Side-chain recognition between a minibinder and a bacterial antitoxin

A tryptophan, its broad indole ring presented by a helix, is the landmark of the site considered here on an antitoxin from Gammaproteobacteria. The site also includes a helical stretch rich in glycine and alanine, and the binder is a 94-residue miniprotein.

Target sequence: MGFWDNVGKLAKAGAQAGAKMASDTYGDMKEAQADAARKSDDQLARTIANRSGGTWAIGAARQELKSRGYSDDAIQSLVNRHR

Starting binder: SRRARRILRIFQRALRLLFRDLARERGFDDTDEEIDEHVREKSARALDVIERALRDPLVAGLIAFFRALFRSFGPAGRRAFRLFMRDFREELRQ

Computed backbone of the complex, before any changes:
């Protein structure tokens, strides 16, 4: 197996790993956003307080509360009620 | 090997930057610790790849692998790759 065959195999492996990692990451974020949209304000606050709900769930829950009109201070108050 | 583990840590630092950038773009507030958990999960097999590449000492191969990997994330990936290469070049001097 020649030098350029080995470099080529590694480039291909990198591209395959990168494509999968990007697809999984963007997909997990999109799913977390969709899941957050289905939750009540109270459920979202609990997700943040308990650090629950799976990959990216905390970030998606905070983002959803912001989109519903809560300020950062209001979100922290909601979260504190569940700690 | 120790060298492979150092290269893994350099890769993981670059992934941390990348995942933080992606999270912030979407307004996600995941903590640094949670970002690190994502990094560890997604890089779980990276050590095996690095070890194999170091068996046949092809620096060009490792660069090609990581360049292609980071390219899949677009501009944020290119930024992370520049950080990776800065640290990787320093590793090569040792």
């Amino acid at each position: 197996m020649g030098f350029w065959d080995n470099v080529g195999k590694l480039a291909k492996a990198g591209a395959q790993a990168g494509a999968k990692m990007a697809s999984d990451t963007y997909g997990d974020m999109k799913e977390a956003q969709a899941d957050a949209a289905r939750k009540s304000d109270d459920q979202l606050a609990r997700t943040i307080a308990n650090r629950s709900g799976g990959t990216w769930a905390i970030g998606a829950a905070r983002q959803e509360l912001k989109s519903r009109g809560y300020s950062d201070d209001a979100i922290q108050s909601l979260v504190n009620r569940h700690r | 090997s120790r060298r492979a583990r150092r290269i893994l840590r350099i890769f993981q630092r670059a992934l941390r930057l990348l995942f933080r950038d992606l999270a912030r773009e979407r307004g996600f507030d995941d903590t640094d610790e949670e970002i690190d958990e994502h990094v560890r999960e997604k890089s779980a097999r990276a050590l095996d790849v690095i070890e194999r590449a170091l068996r046949d000492p092809l620096v060009a191969g490792l660069i090609a692998f990581f360049r292609a990997l980071f390219r899949s994330f677009g501009p944020a990936g290119r930024r992370a790759f520049r950080l990776f290469m800065r640290d990787f070049r320093e590793e090569l001097r040792q």

All structures and outcomes here are computed, and none is confirmed by experiment. At the start, the binder's first two helices and the loop between them gather around that tryptophan, target Trp56, while its third helix lies along the target from Leu10 to Ala22. Each candidate makes one substitution in the working design, the best variant so far, and is judged against it.

1. L69S ranks worse than the starting design. In the binder's third helix, Leu69 covers target Gly14 and Gly18, whereas serine offers only a hydrogen bond to the Gly14 backbone. Glycines leave a helix face open to close packing, and a small polar group probably cannot make up for the lost nonpolar cover.

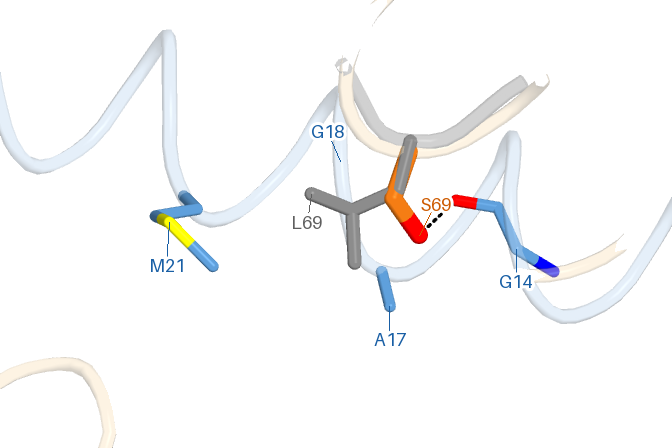
L69S beside target Gly14 and Gly18, with the old side chain in gray, the new one in orange and target residues in blue. Only one of the repeated predictions is pictured each time, with dashes for its possible hydrogen bonds; the text goes by what most predictions agree on, which may be fewer bonds.

2. F73L is predicted to weaken binding greatly. Phe73, in the binder's third helix, rests on target Met21 and Ala22; leucine keeps Ala22 but trades Met21 for Tyr26. Binder Ser72 also loses its hydrogen bond to the backbone of target Ala19, suggesting that the ring helps seat this part of the helix.

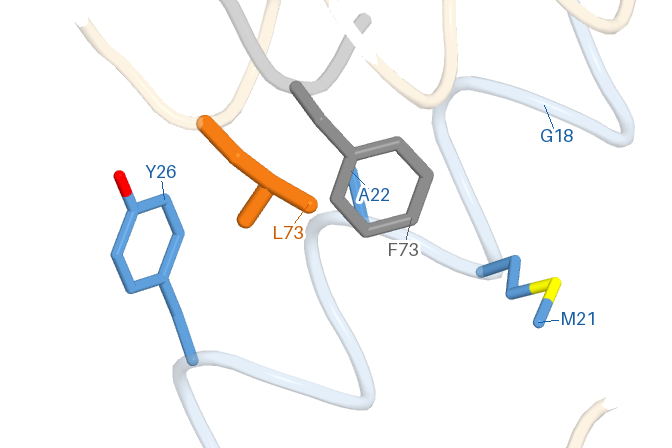
F73L with target Met21, Ala22 and Tyr26.

3. L22R is expected to hurt. Leu22 of the binder's first helix lies against target Tyr26, while arginine only grazes target Ala22 and Met29. A long, charged side chain appears less suited to this largely nonpolar patch.

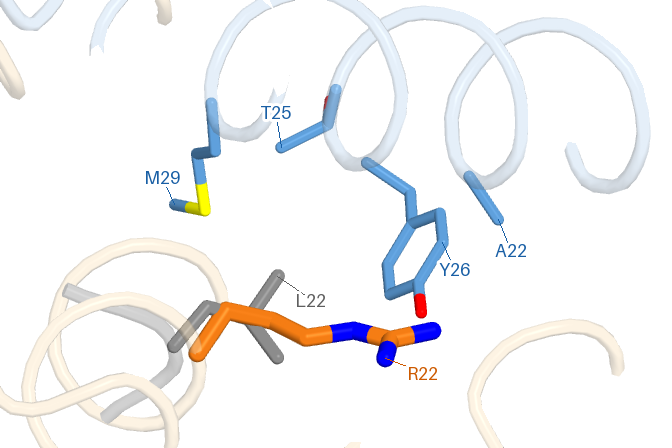
L22R near target Ala22, Tyr26 and Met29.

4. F28Y leaves the ranking about the same and is not adopted. Phe28, in the binder's loop, nestles among target Met29, Gln33, Trp56, Gly59, Ala60 and Gln63. Tyrosine retains these contacts except Gln33 and adds a hydrogen bond to the Met29 backbone, so the hydroxyl seems to fit without net benefit.

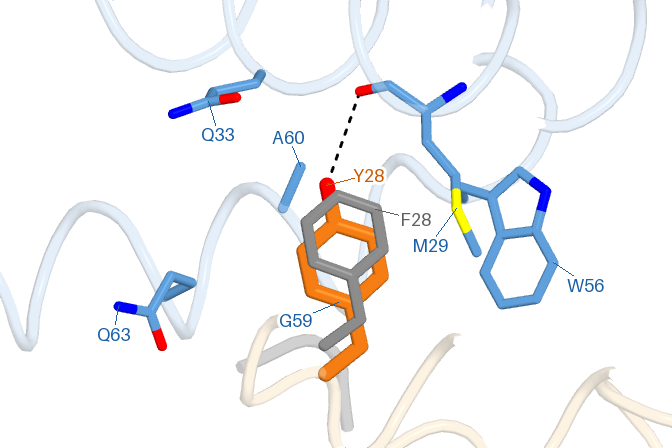
F28Y among target Met29, Gln33, Trp56 and Gly59.

5. R26N makes little predicted difference, and arginine stays. From the binder's first helix, asparagine still touches target Met29, and hydrogen bonds to target Gln33 and Gln63 persist through backbone atoms. Binder Asp29 loses its salt bridge with target Arg62 at no evident overall cost.

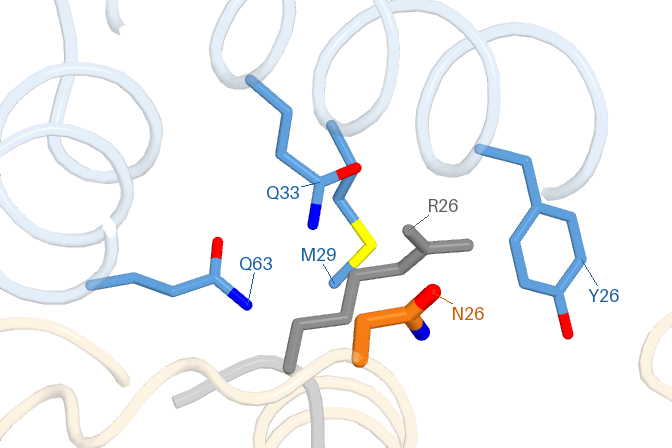
R26N with target Met29, Gln33 and Gln63.

6. F65I ranks far worse. In the binder's third helix, Phe65 spans target Leu10, Ala13 and Gly14, but isoleucine reaches only Leu10. Binder Leu69 also loses touch with target Gly14. A flat ring probably covers these small residues in a way that a shorter, branched chain cannot.

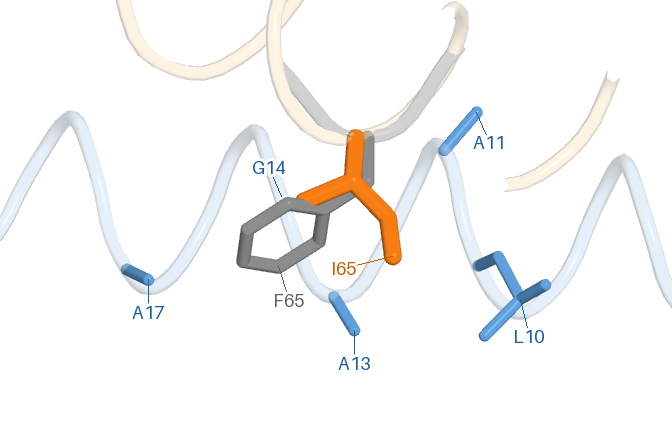
F65I beside target Leu10, Ala13 and Gly14.

7. F28I is predicted to weaken binding. The binder is modelled in a different orientation, with its residue 28 meeting target Phe3 instead of the pocket beside Trp56. Isoleucine may fill that pocket poorly, although the rearrangement makes any single contact hard to blame.

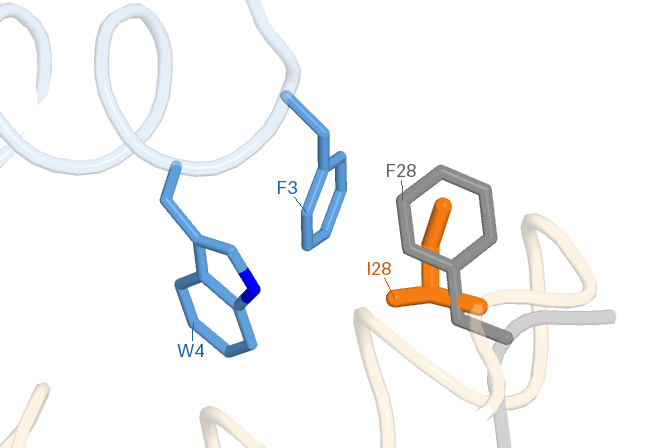
F28I near target Phe3 and Trp4, with the old binder superimposed on the new orientation.

8. R26H ranks about level with the working design, which remains the starting sequence. Histidine contacts target Tyr26 and Met29, with backbone-mediated hydrogen bonds to Gln33 and Gln63. Together with the asparagine result, this suggests that binder position 26 needs neither arginine's length nor its charge.

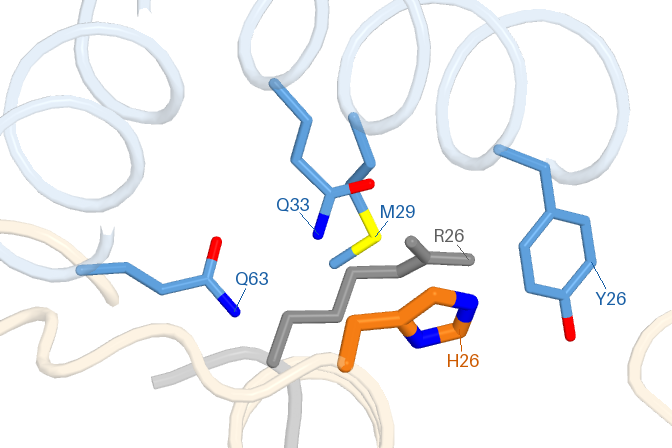
R26H with target Tyr26, Met29, Gln33 and Gln63.

9. L69F is predicted to strengthen binding and enters the working design. Where leucine covers target Gly14 and Gly18, phenylalanine lies over Gly18, Met21 and Ala22. Contacts from the first helix change too: binder Phe19 gains target Thr25 and Trp56, and binder Leu22 switches from target Tyr26 to Met29. The larger ring plausibly fills the space above the small target residues more completely.

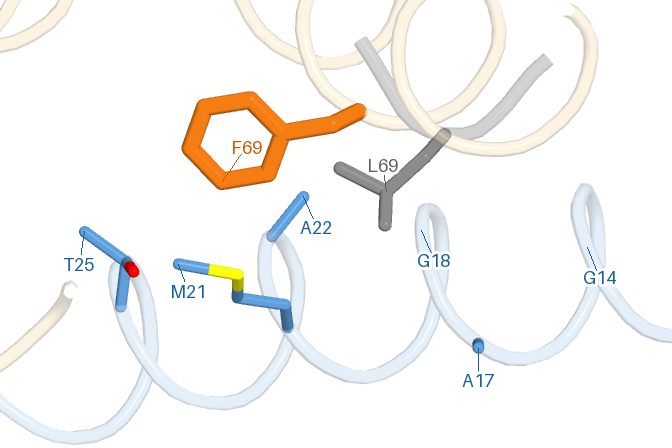
L69F along target Gly14, Gly18, Met21 and Ala22.

10. G27D is expected to hurt severely. Gly27 in the binder's loop only brushes target Gln63, and the variant cannot be placed on the target reliably, so contacts offer no explanation. The loop may need a backbone shape that glycine adopts more easily.

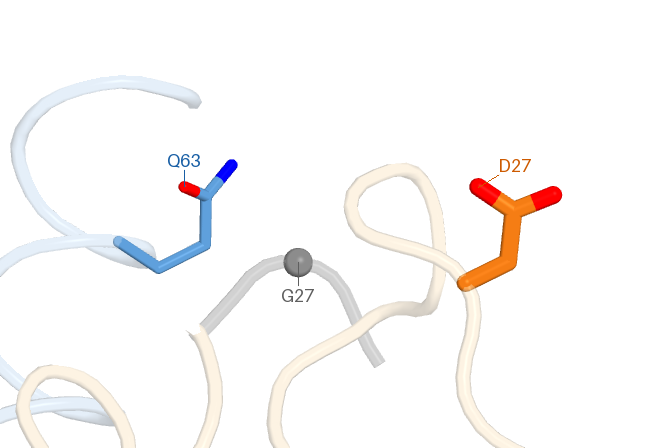
G27D near target Gln63, with the variant superimposed on the earlier design's orientation.

11. H38F ranks worse. Either ring, projecting from the binder's second helix, contacts target Thr55 and Trp56, so local packing does not explain the drop. Elsewhere, binder Glu34 loses a salt bridge with target Arg62, and binder Lys42 a hydrogen bond to target Thr25, which may reflect a shift of the helix.

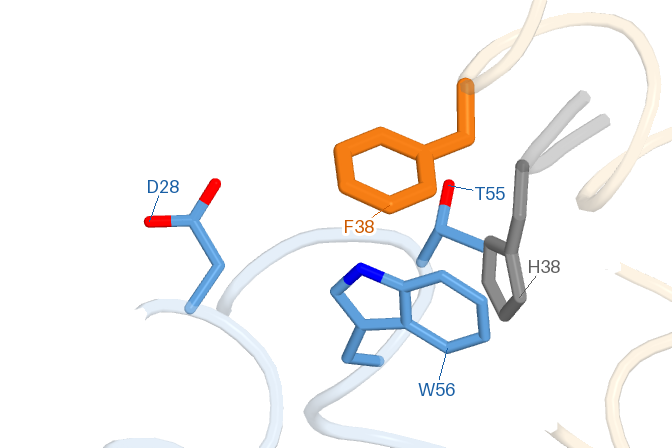
H38F beside target Thr55 and Trp56.

12. With F28N, predicted binding weakens sharply. Asparagine touches target Gly59 and hydrogen-bonds to its backbone but abandons the rest of the pocket. Its neighbours also let go: binder Asp29 loses target Arg62 and Lys66, and binder Asp30 loses target Trp56. The ring appears to anchor the whole loop.

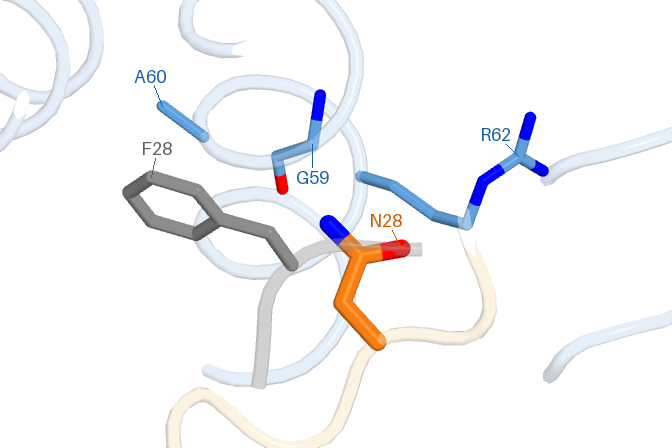
F28N near target Gly59, Ala60 and Arg62, with the old binder superimposed on the new orientation.

13. F69M ranks worse, so phenylalanine stays. Methionine covers target Gly14 and Gly18, as leucine does, and gives up Met21 and Ala22, while binder Phe19 loses target Thr25 and Trp56. The series suggests that a broad, rigid ring matters here beyond nonpolar character alone.

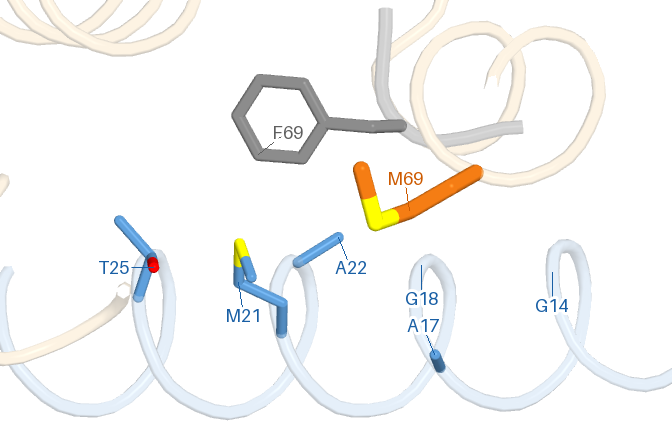
F69M along target Gly14, Gly18, Met21 and Ala22.

14. F73T is expected to hurt. In the working design, binder Phe73 now contacts target Ala22, Thr25 and Tyr26. Threonine loses Thr25 and adds a backbone-mediated hydrogen bond to Tyr26. As with leucine, a smaller side chain seems unable to replace the aromatic surface.

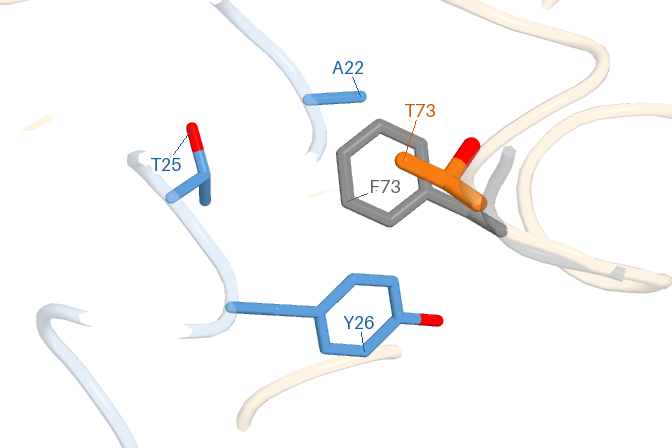
F73T with target Ala22, Thr25 and Tyr26.

15. F28R ranks far worse. Arginine lies against target Gly59 and Gln63, forfeiting Met29, Gln33, Trp56 and Ala60, and binder Asp30 and Ile35 also part from target Trp56. Size alone seems insufficient, probably because a flexible, charged chain is costly to bury in a pocket suited to a ring.

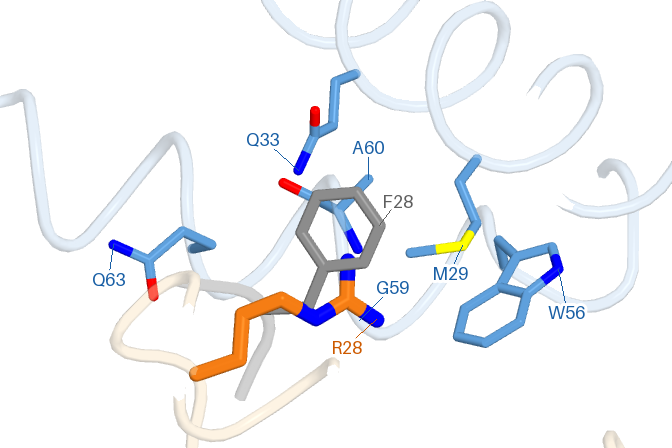
F28R with target Met29, Trp56, Gly59 and Gln63.

16. S72L is expected neither to help nor to hurt, and is not kept. Ser72 of the binder's third helix makes only glancing contact at this stage, whereas leucine settles on target Ala15, Gly18 and Ala19. The contacts do not show why this added packing brings no gain.

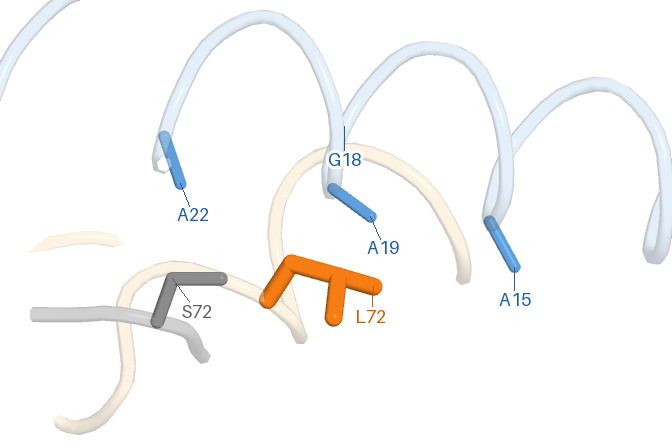
S72L beside target Ala15, Gly18 and Ala19.

17. D30L ranks better and is carried forward. Asp30 in the binder's loop touches target Trp56 alone; leucine extends that contact to Thr55 and Gly59. Binder Asp29 gains target Gln63, although binder Ile35 loses target Trp56. Hydrocarbon is likely a better neighbour for the indole than a carboxylate, which must shed water to pack there.

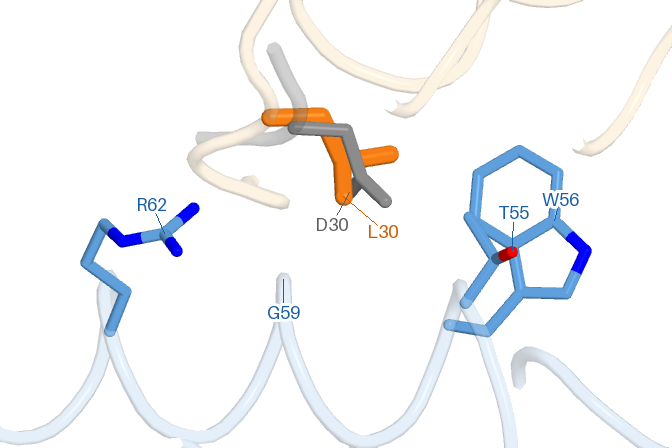
D30L with target Thr55, Trp56 and Gly59.

18. P57G is predicted to strengthen binding and joins the working design. Pro57, in the loop before the binder's third helix, has no consistent target contact, and glycine merely skims target Phe3. The benefit is probably indirect, with a freer backbone letting the helices settle. Among other shifts, binder Leu58 gains contact with target Asn6, and binder His38 a hydrogen bond to target Thr55.

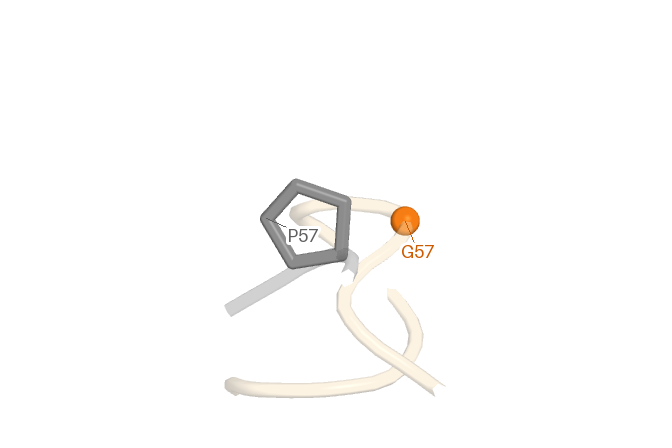
P57G, with no target residue near enough to be drawn.

The best design overall combines L69F, D30L and P57G. It ranks far better than the start, and its interface is predicted with confidence.

Final binder: SRRARRILRIFQRALRLLFRDLARERGFDLTDEEIDEHVREKSARALDVIERALRDGLVAGLIAFFRAFFRSFGPAGRRAFRLFMRDFREELRQ

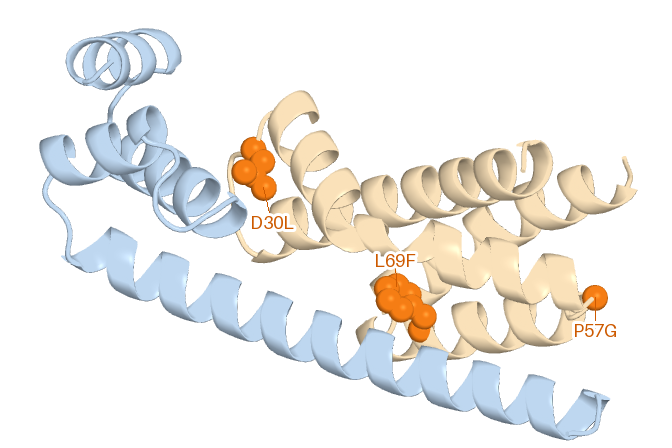
The final complex, with the target in pale blue, the binder in pale orange and the side chains changed by D30L, P57G and L69F as orange spheres.

The predictions favor a binder that covers two regions of this target with nonpolar surface. Beside target Trp56, they call for phenylalanine or tyrosine at binder position 28, leucine at 30 and histidine rather than phenylalanine at 38. Along the target's glycine- and alanine-rich helix, they favor phenylalanines at binder positions 65, 69 and 73, with binder Leu22 against target Tyr26. In the final model, binder Asp29, Glu34 and Glu37 add salt bridges to target Lys66, Arg62 and Arg51, respectively, though no candidate tests these directly.

Glycine is preferred at binder loop positions 27 and 57 despite scant contact, while positions 26 and 72 tolerate the substitutions tried. The changes to avoid, by these predictions, are replacing the rings at 28, 65, 69 or 73 with aliphatic or polar side chains, even ones that gain a hydrogen bond, and placing arginine at 22 or 28 or aspartate at 27 or 30.